Client: The target is an OB-fold nucleic acid binding domain-containing protein from Streptacidiphilus, possibly just one domain of it.

Target sequence: MSGDLATETVADLVASGRIAGEAQISGTVTSIDARRNKAENEWAIVALDDGTGVIEVLAFPKNWTAIKPHLQVGKVATLTGRLNHNSRTGRLELYATGLVPTAP

Starting minibinder sequence: SERERRRLRRVLERLKRRLKRYIRKLRRGERVEVEEDEDAGYKNTDYQNARRYAREAVEKQSIDEFENVLYMVEYFLDQLDQ

Modelled complex:
């Protein structure tokens, strides 16, 4: 039934200083960068822009398989996942674990 | 720095090998427990998050969760090569 995370904005997540834990973000998909790992499994980096900022969402293979059919550049998506503060770039990322259906 | 990059690489490689051991044990029907971690005090957010998620995977005894952490660690290693 319920148990969904509250949607947070990219700006609020950044300001919170959180570097781990679960989060839910809703925004426009601005790019999908599909890649393959060494085992030839497809995965992707998805850019989400929610009007307050842009966050990269990494969907590793099993999650990408589940999410891919529901994403389209230019459309709004609501994604859940685990936060990571990338030490190389200094940017917050979301490691996707699921997609929340969005009403048309 | 190059020294910091080399240390992070070594730390991530140790975690990767540990994750693979956990997966092999689980595939054999064995349970896994948290191993002693000589890197527990290493102050790097990528590593500490991967370590945290690996410990959660131990709690769940879940191959899928360990595989997700392994993907994460491999992604971090790829970034160090760029």

Consultant: Every structure and outcome here reflects how a predictive model sees the interface, and none is a laboratory measurement.

Client: What happens with Y53T and M72H in the binder?

Consultant: Predicted binding is reduced. Y53, on binder helix 2, hydrogen-bonds to the backbone of target G21 and L83 and lies against R82, while M72, on helix 3, meets target Y95. The variant cannot be placed reliably, so lost packing is only a plausible cause.

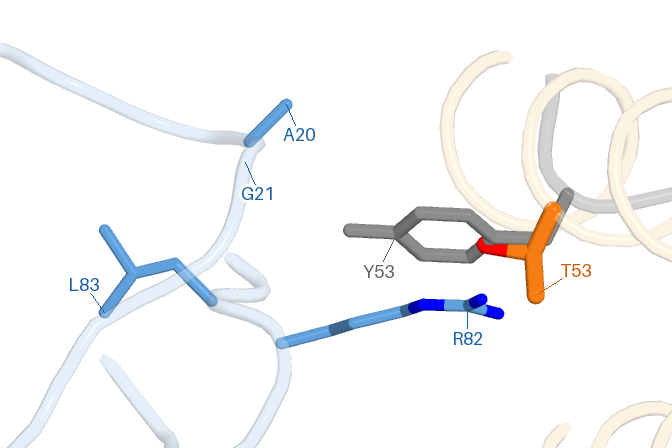
Y53T near target G21, R82 and L83, with the old side chain gray, the new one orange and target residues blue. These views use one predicted model apiece and draw its polar contacts as dashes; a bond that most other predictions lack is treated as absent in the text.

Client: And Y53K with E65W?

Consultant: This comes out far behind in the prediction, with no dependable pose. Lysine replaces the ring beside target R82 with a like charge, and tryptophan removes helix 3's salt bridge to that arginine. Either could hurt.

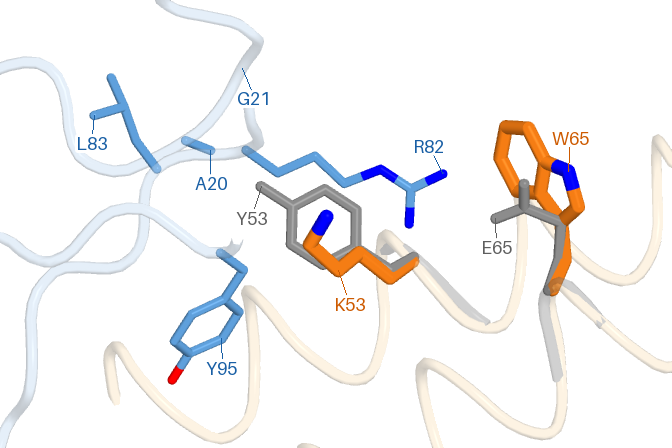
Y53K and E65W, overlaid on the parent's pose, near target R82, L83 and Y95.

Client: What about Y75D and F76E?

Consultant: The modelled interface deteriorates. On helix 3, Y75 rests on target W43, L58 and F60, and F76 on target N84 and Y95. The new placement is uncertain, but carboxylates probably suit this largely hydrophobic surface poorly.

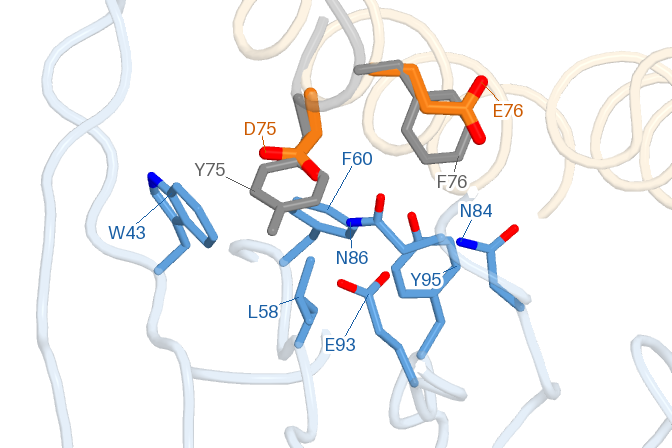
Y75D and F76E near target W43, L58, F60 and Y95.

Client: How do N49D and Y53H fare?

Consultant: They are predicted to be deleterious, and the docking is uncertain. N49, on helix 2, hydrogen-bonds to target N84 and the I19 backbone. Aspartate lacks the amide's donor group, and histidine may not reach tyrosine's backbone partners.

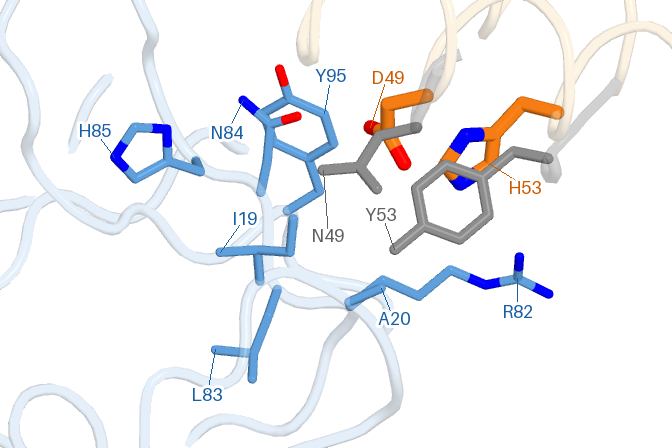
N49D and Y53H near target I19, R82, L83 and N84.

Client: Suppose we take Y53W with E65D?

Consultant: Predicted binding is essentially unchanged, so the parent sequence stays. Tryptophan gives up tyrosine's backbone hydrogen bonds but lies across target R82 and Y95. The shorter D65 loses the salt bridge to R82. Gains and losses may cancel.

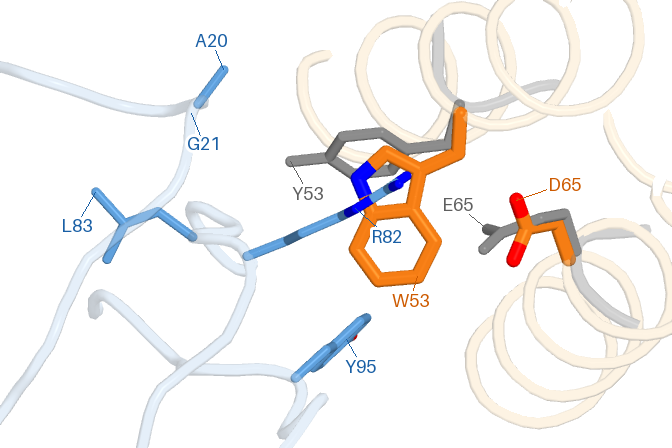
Y53W and E65D near target R82, L83 and Y95.

Client: What do M72L and Y75M do?

Consultant: The design falls far behind in the prediction and has no trustworthy pose. Both positions remain hydrophobic, so shape may matter too: branched leucine may fit target Y95 differently, and methionine offers no ring to target W43, L58 and F60.

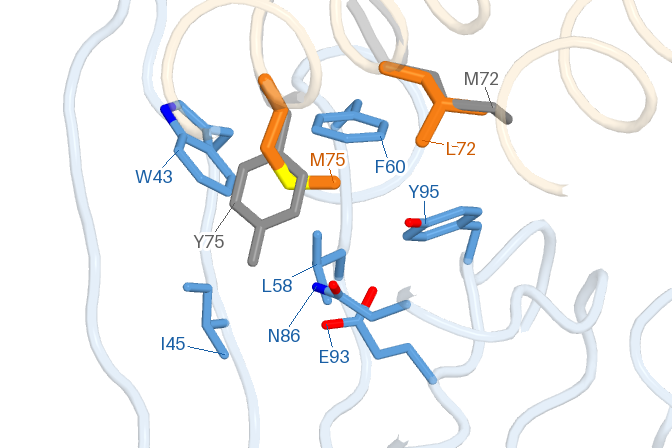
M72L and Y75M near target W43, L58, F60 and Y95.

Client: And N68L with Y71S?

Consultant: The modelled interface improves greatly, and this becomes the parent sequence. On helix 3, N68 only grazes target F60 and N63, whereas leucine packs against target R82. S71 keeps tyrosine's contact with target F60 but leaves P61. Binder N49 gains a hydrogen bond to the target L83 backbone, though D64 stops packing on target K62. Added nonpolar contact and reduced bulk may seat the helix better, but their shares cannot be separated.

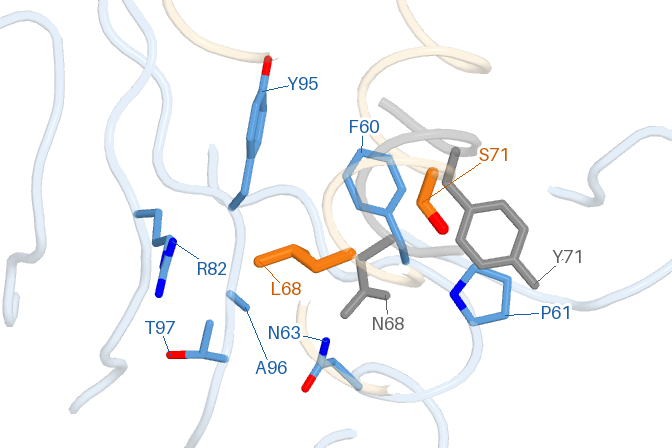
N68L and Y71S near target F60, P61 and R82.

Client: How about R52Q and Y53W?

Consultant: This comes out ahead in the prediction, and both mutations are carried forward. Position 52, on helix 2, lets go of target A20, while W53 trades backbone hydrogen bonds for packing on target R82 and Y95. Binder D46, D64 and M72 gain packing, though N49 loses its bond to target I19 and E65 its salt bridge. The broad indole may help, but it is also present in the earlier neutral pair, so it cannot take sole credit.

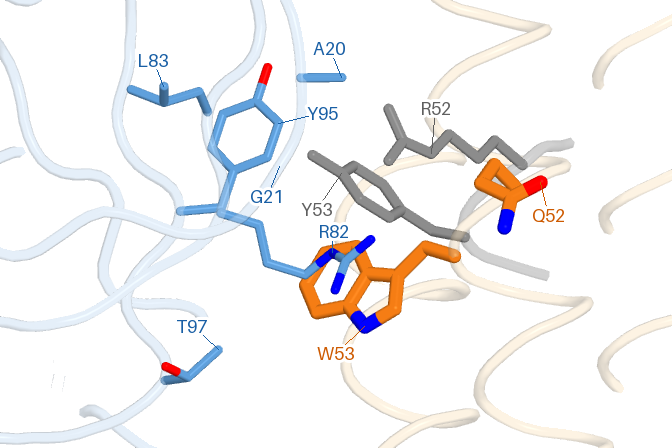
R52Q and Y53W near target A20, R82 and Y95.

Client: What follows from F76L and D78H?

Consultant: Predicted binding is sharply reduced. Leucine scarcely reaches target Y95, where F76 packs, and H78 loses aspartate's marginal contact with target K38. Binder Y75 also loses a hydrogen bond to target E93, and D64 and M72 lose packing, suggesting that helix 3 sits less snugly.

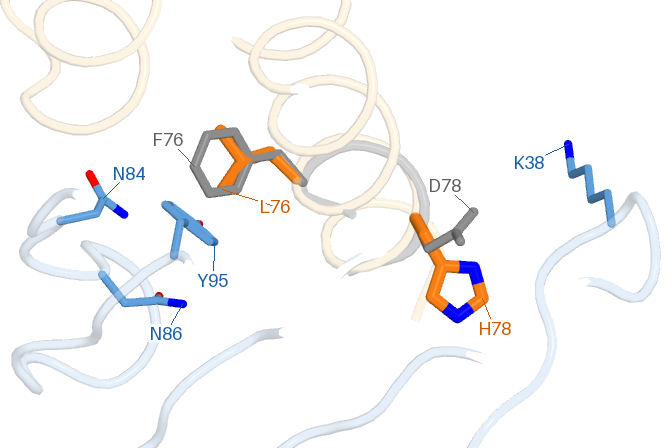
F76L and D78H near target K38 and Y95.

Client: And S71V with L80N?

Consultant: They are predicted to be strongly deleterious, leaving no reliable pose. Branched valine might fit less well than serine against target F60. L80 only brushes target R88, but asparagine could weaken the end of helix 3.

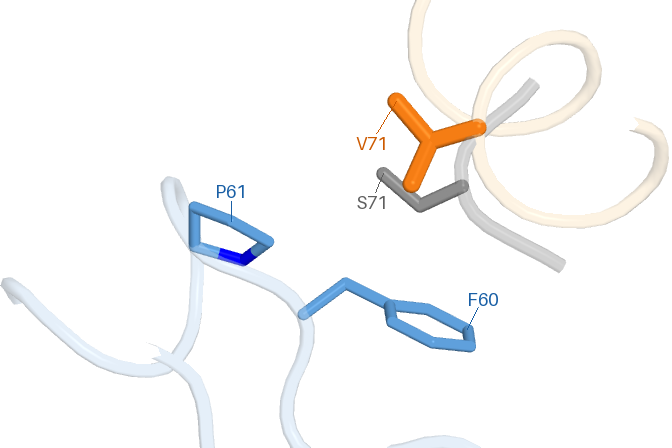
S71V near target F60 and P61.

Client: What about M72Y and D81N?

Consultant: The modelled interface deteriorates markedly. Y72 keeps target Y95 and hydrogen-bonds to N84, but leaves F60. N81 loses a faint contact with target K38. Binder N49 gains a bond to target R82, yet D46, Y75 and F76 all lose contacts, so the rigid ring may disturb its neighbors.

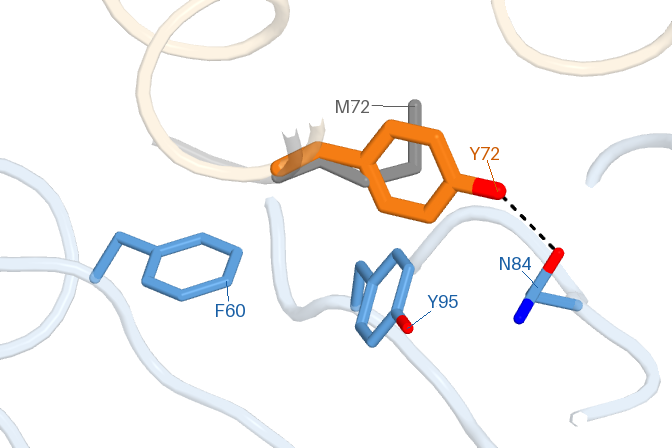
M72Y near target F60, N84 and Y95.

Client: How do W53D and D78Q do?

Consultant: They come out far behind in the prediction. D53 and binder E65 form salt bridges with target R82, but the indole's packing on R82 and Y95 disappears, and binder D46 loses bonds to target N84 and the S87 backbone. Q78 makes no lasting contact. Charge pairing seems a poor substitute for the ring.

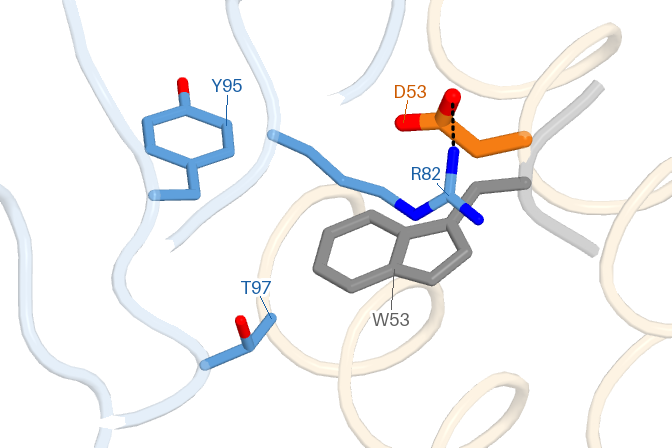
W53D near target R82 and Y95.

Client: And D46T with D64E?

Consultant: Predicted binding drops steeply. D46, on helix 2, hydrogen-bonds to target N84 and S87 and nestles against N86 and S87. Threonine keeps only the bonds to S87. On helix 3, E64 loses the salt bridge to target K62 despite keeping its charge, and binder Q79 loses its bond to target N86. Precise geometry probably matters.

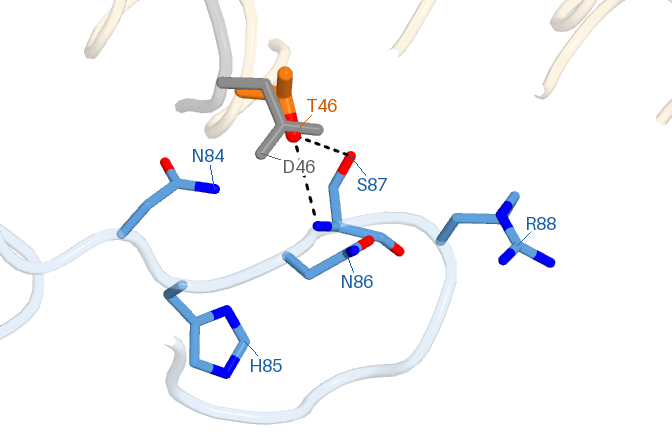
D46T near target N84, N86 and S87.

Client: What is the effect of F66L and E67V?

Consultant: They are predicted to be beneficial and join the parent sequence. Both lie on helix 3. Position 66 has no stable target contact before or after, and V67 gives up the salt bridge to target K62. Binder L68 gains packing on target F60, while M72, Y75 and F76 each lose contact. These changes do not readily explain the gain.

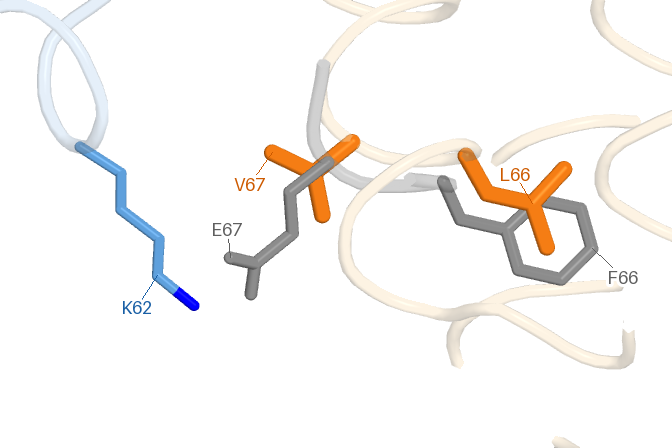
F66L and E67V near target K62.

Client: What about D46L and S71M?

Consultant: The design lands far behind in the prediction. Leucine cannot make aspartate's hydrogen bonds and hardly meets target N84, and binder Q79 loses its bond to target N86. M71 adds target P61 to its F60 contact, which apparently does not compensate.

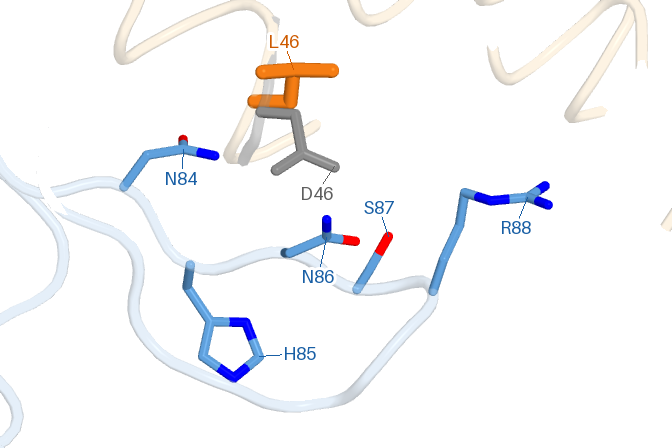
D46L near target N84, N86 and S87.

Client: And D46F with W53Y?

Consultant: The modelled interface deteriorates badly, and the binder shifts. F46 rests on target N84 without hydrogen bonding. Y53 regains its backbone bonds but leaves target Y95. Binder E65 pairs with target R82 again, but K60 brings a like charge close, and N49 loses its bonds to target L83 and N84. The polar anchor seems to come loose.

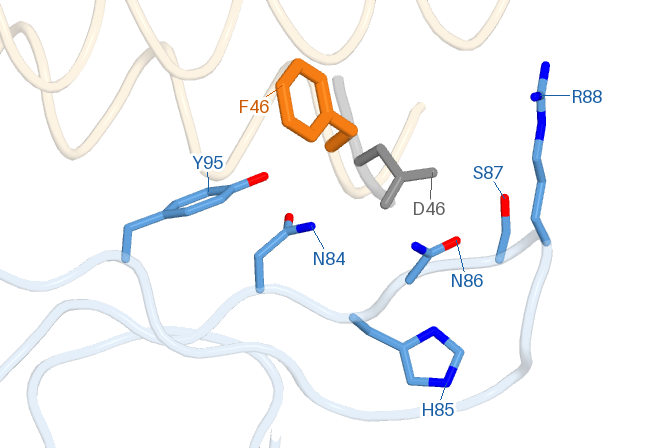
D46F near target N84, N86 and S87.

Client: How do N49H and S71H fare?

Consultant: They are predicted to be highly deleterious. H49 still bonds to target L83 and N84 but loses I19 and A20, while H71 touches target P61 as well as F60. Binder D46 loses part of its hold on target N86 and S87, perhaps because a bulkier residue displaces helix 2.

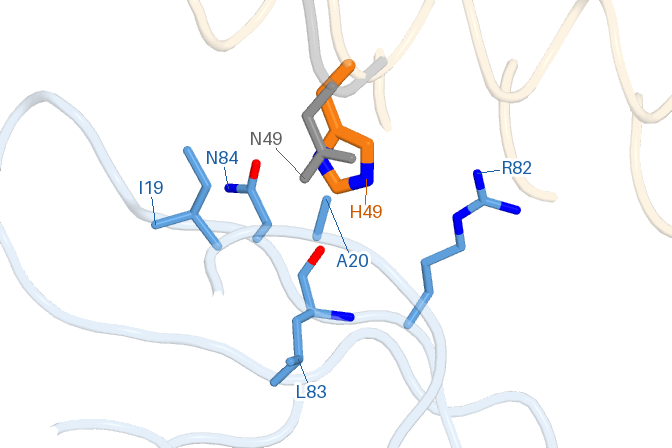
N49H near target I19, A20, L83 and N84.

Client: What happens with D46E and D64N?

Consultant: Predicted binding is greatly reduced. The longer E46 keeps its bonds to target S87 but loses N84, and N64 swaps the salt bridge with target K62 for a hydrogen bond and packing. Binder W53 and F76 gain contacts, while L68, M72 and Q79 lose some. Charge alone seems insufficient at 46.

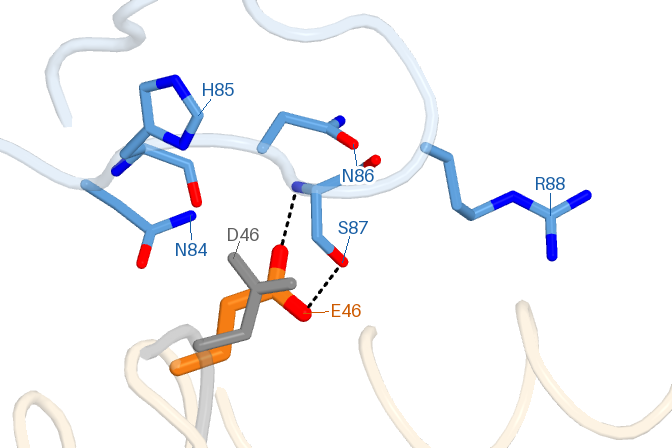
D46E near target N84, N86 and S87.

Client: And D64Q with L80M?

Consultant: This comes out behind in the prediction. Q64 loses the salt bridge to target K62 and merely skims N63, while M80 loses leucine's slight contact with target R88. The missing charge pair is the likelier cause.

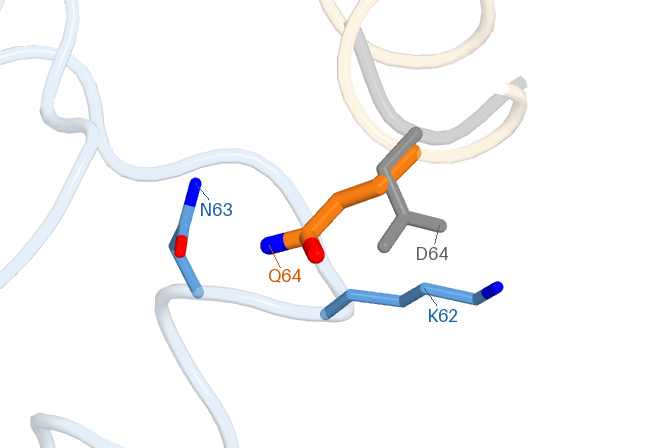
D64Q near target K62 and N63.

Client: Which design is best overall?

Consultant: The one carrying R52Q, Y53W, F66L, E67V, N68L and Y71S. It comes out far ahead of the start in the prediction, with a confidently modelled interface.

Its sequence is: SERERRRLRRVLERLKRRLKRYIRKLRRGERVEVEEDEDAGYKNTDYQNARQWAREAVEKQSIDELVLVLSMVEYFLDQLDQ

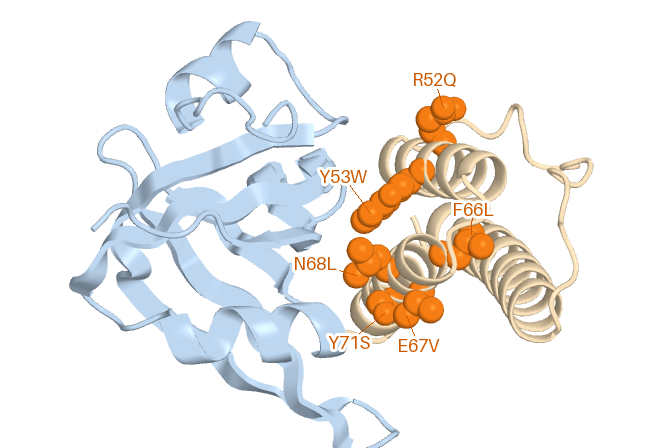
The final complex, with the target pale blue, the binder pale orange and side chains that differ from the start as orange spheres.

Client: So what does this target want from a binder?

Consultant: On binder helix 2, the predictions favor short polar side chains: D46 for target N84 and S87, and N49 for target N84 and the I19 and L83 backbone. They favor a large aromatic at 53, with tryptophan covering target R82 and Y95, while binder E56 pairs with R82.

On helix 3, they favor nonpolar packing by L68 on target F60, M72 on target N84 and Y95, and Y75 on target W43, I45, L58 and F60, with a small serine at 71. Binder D64 pairs with target K62, and Q79 bonds to target N86.

Designs that replace D46, N49 or D64, put small or charged residues at 53, enlarge S71, or alter M72, Y75 or F76 all fare worse in the predictions. Since every mutation comes with a partner, these are patterns rather than isolated effects, but they argue against trading close packing or well-placed hydrogen bonds for extra bulk or salt bridges.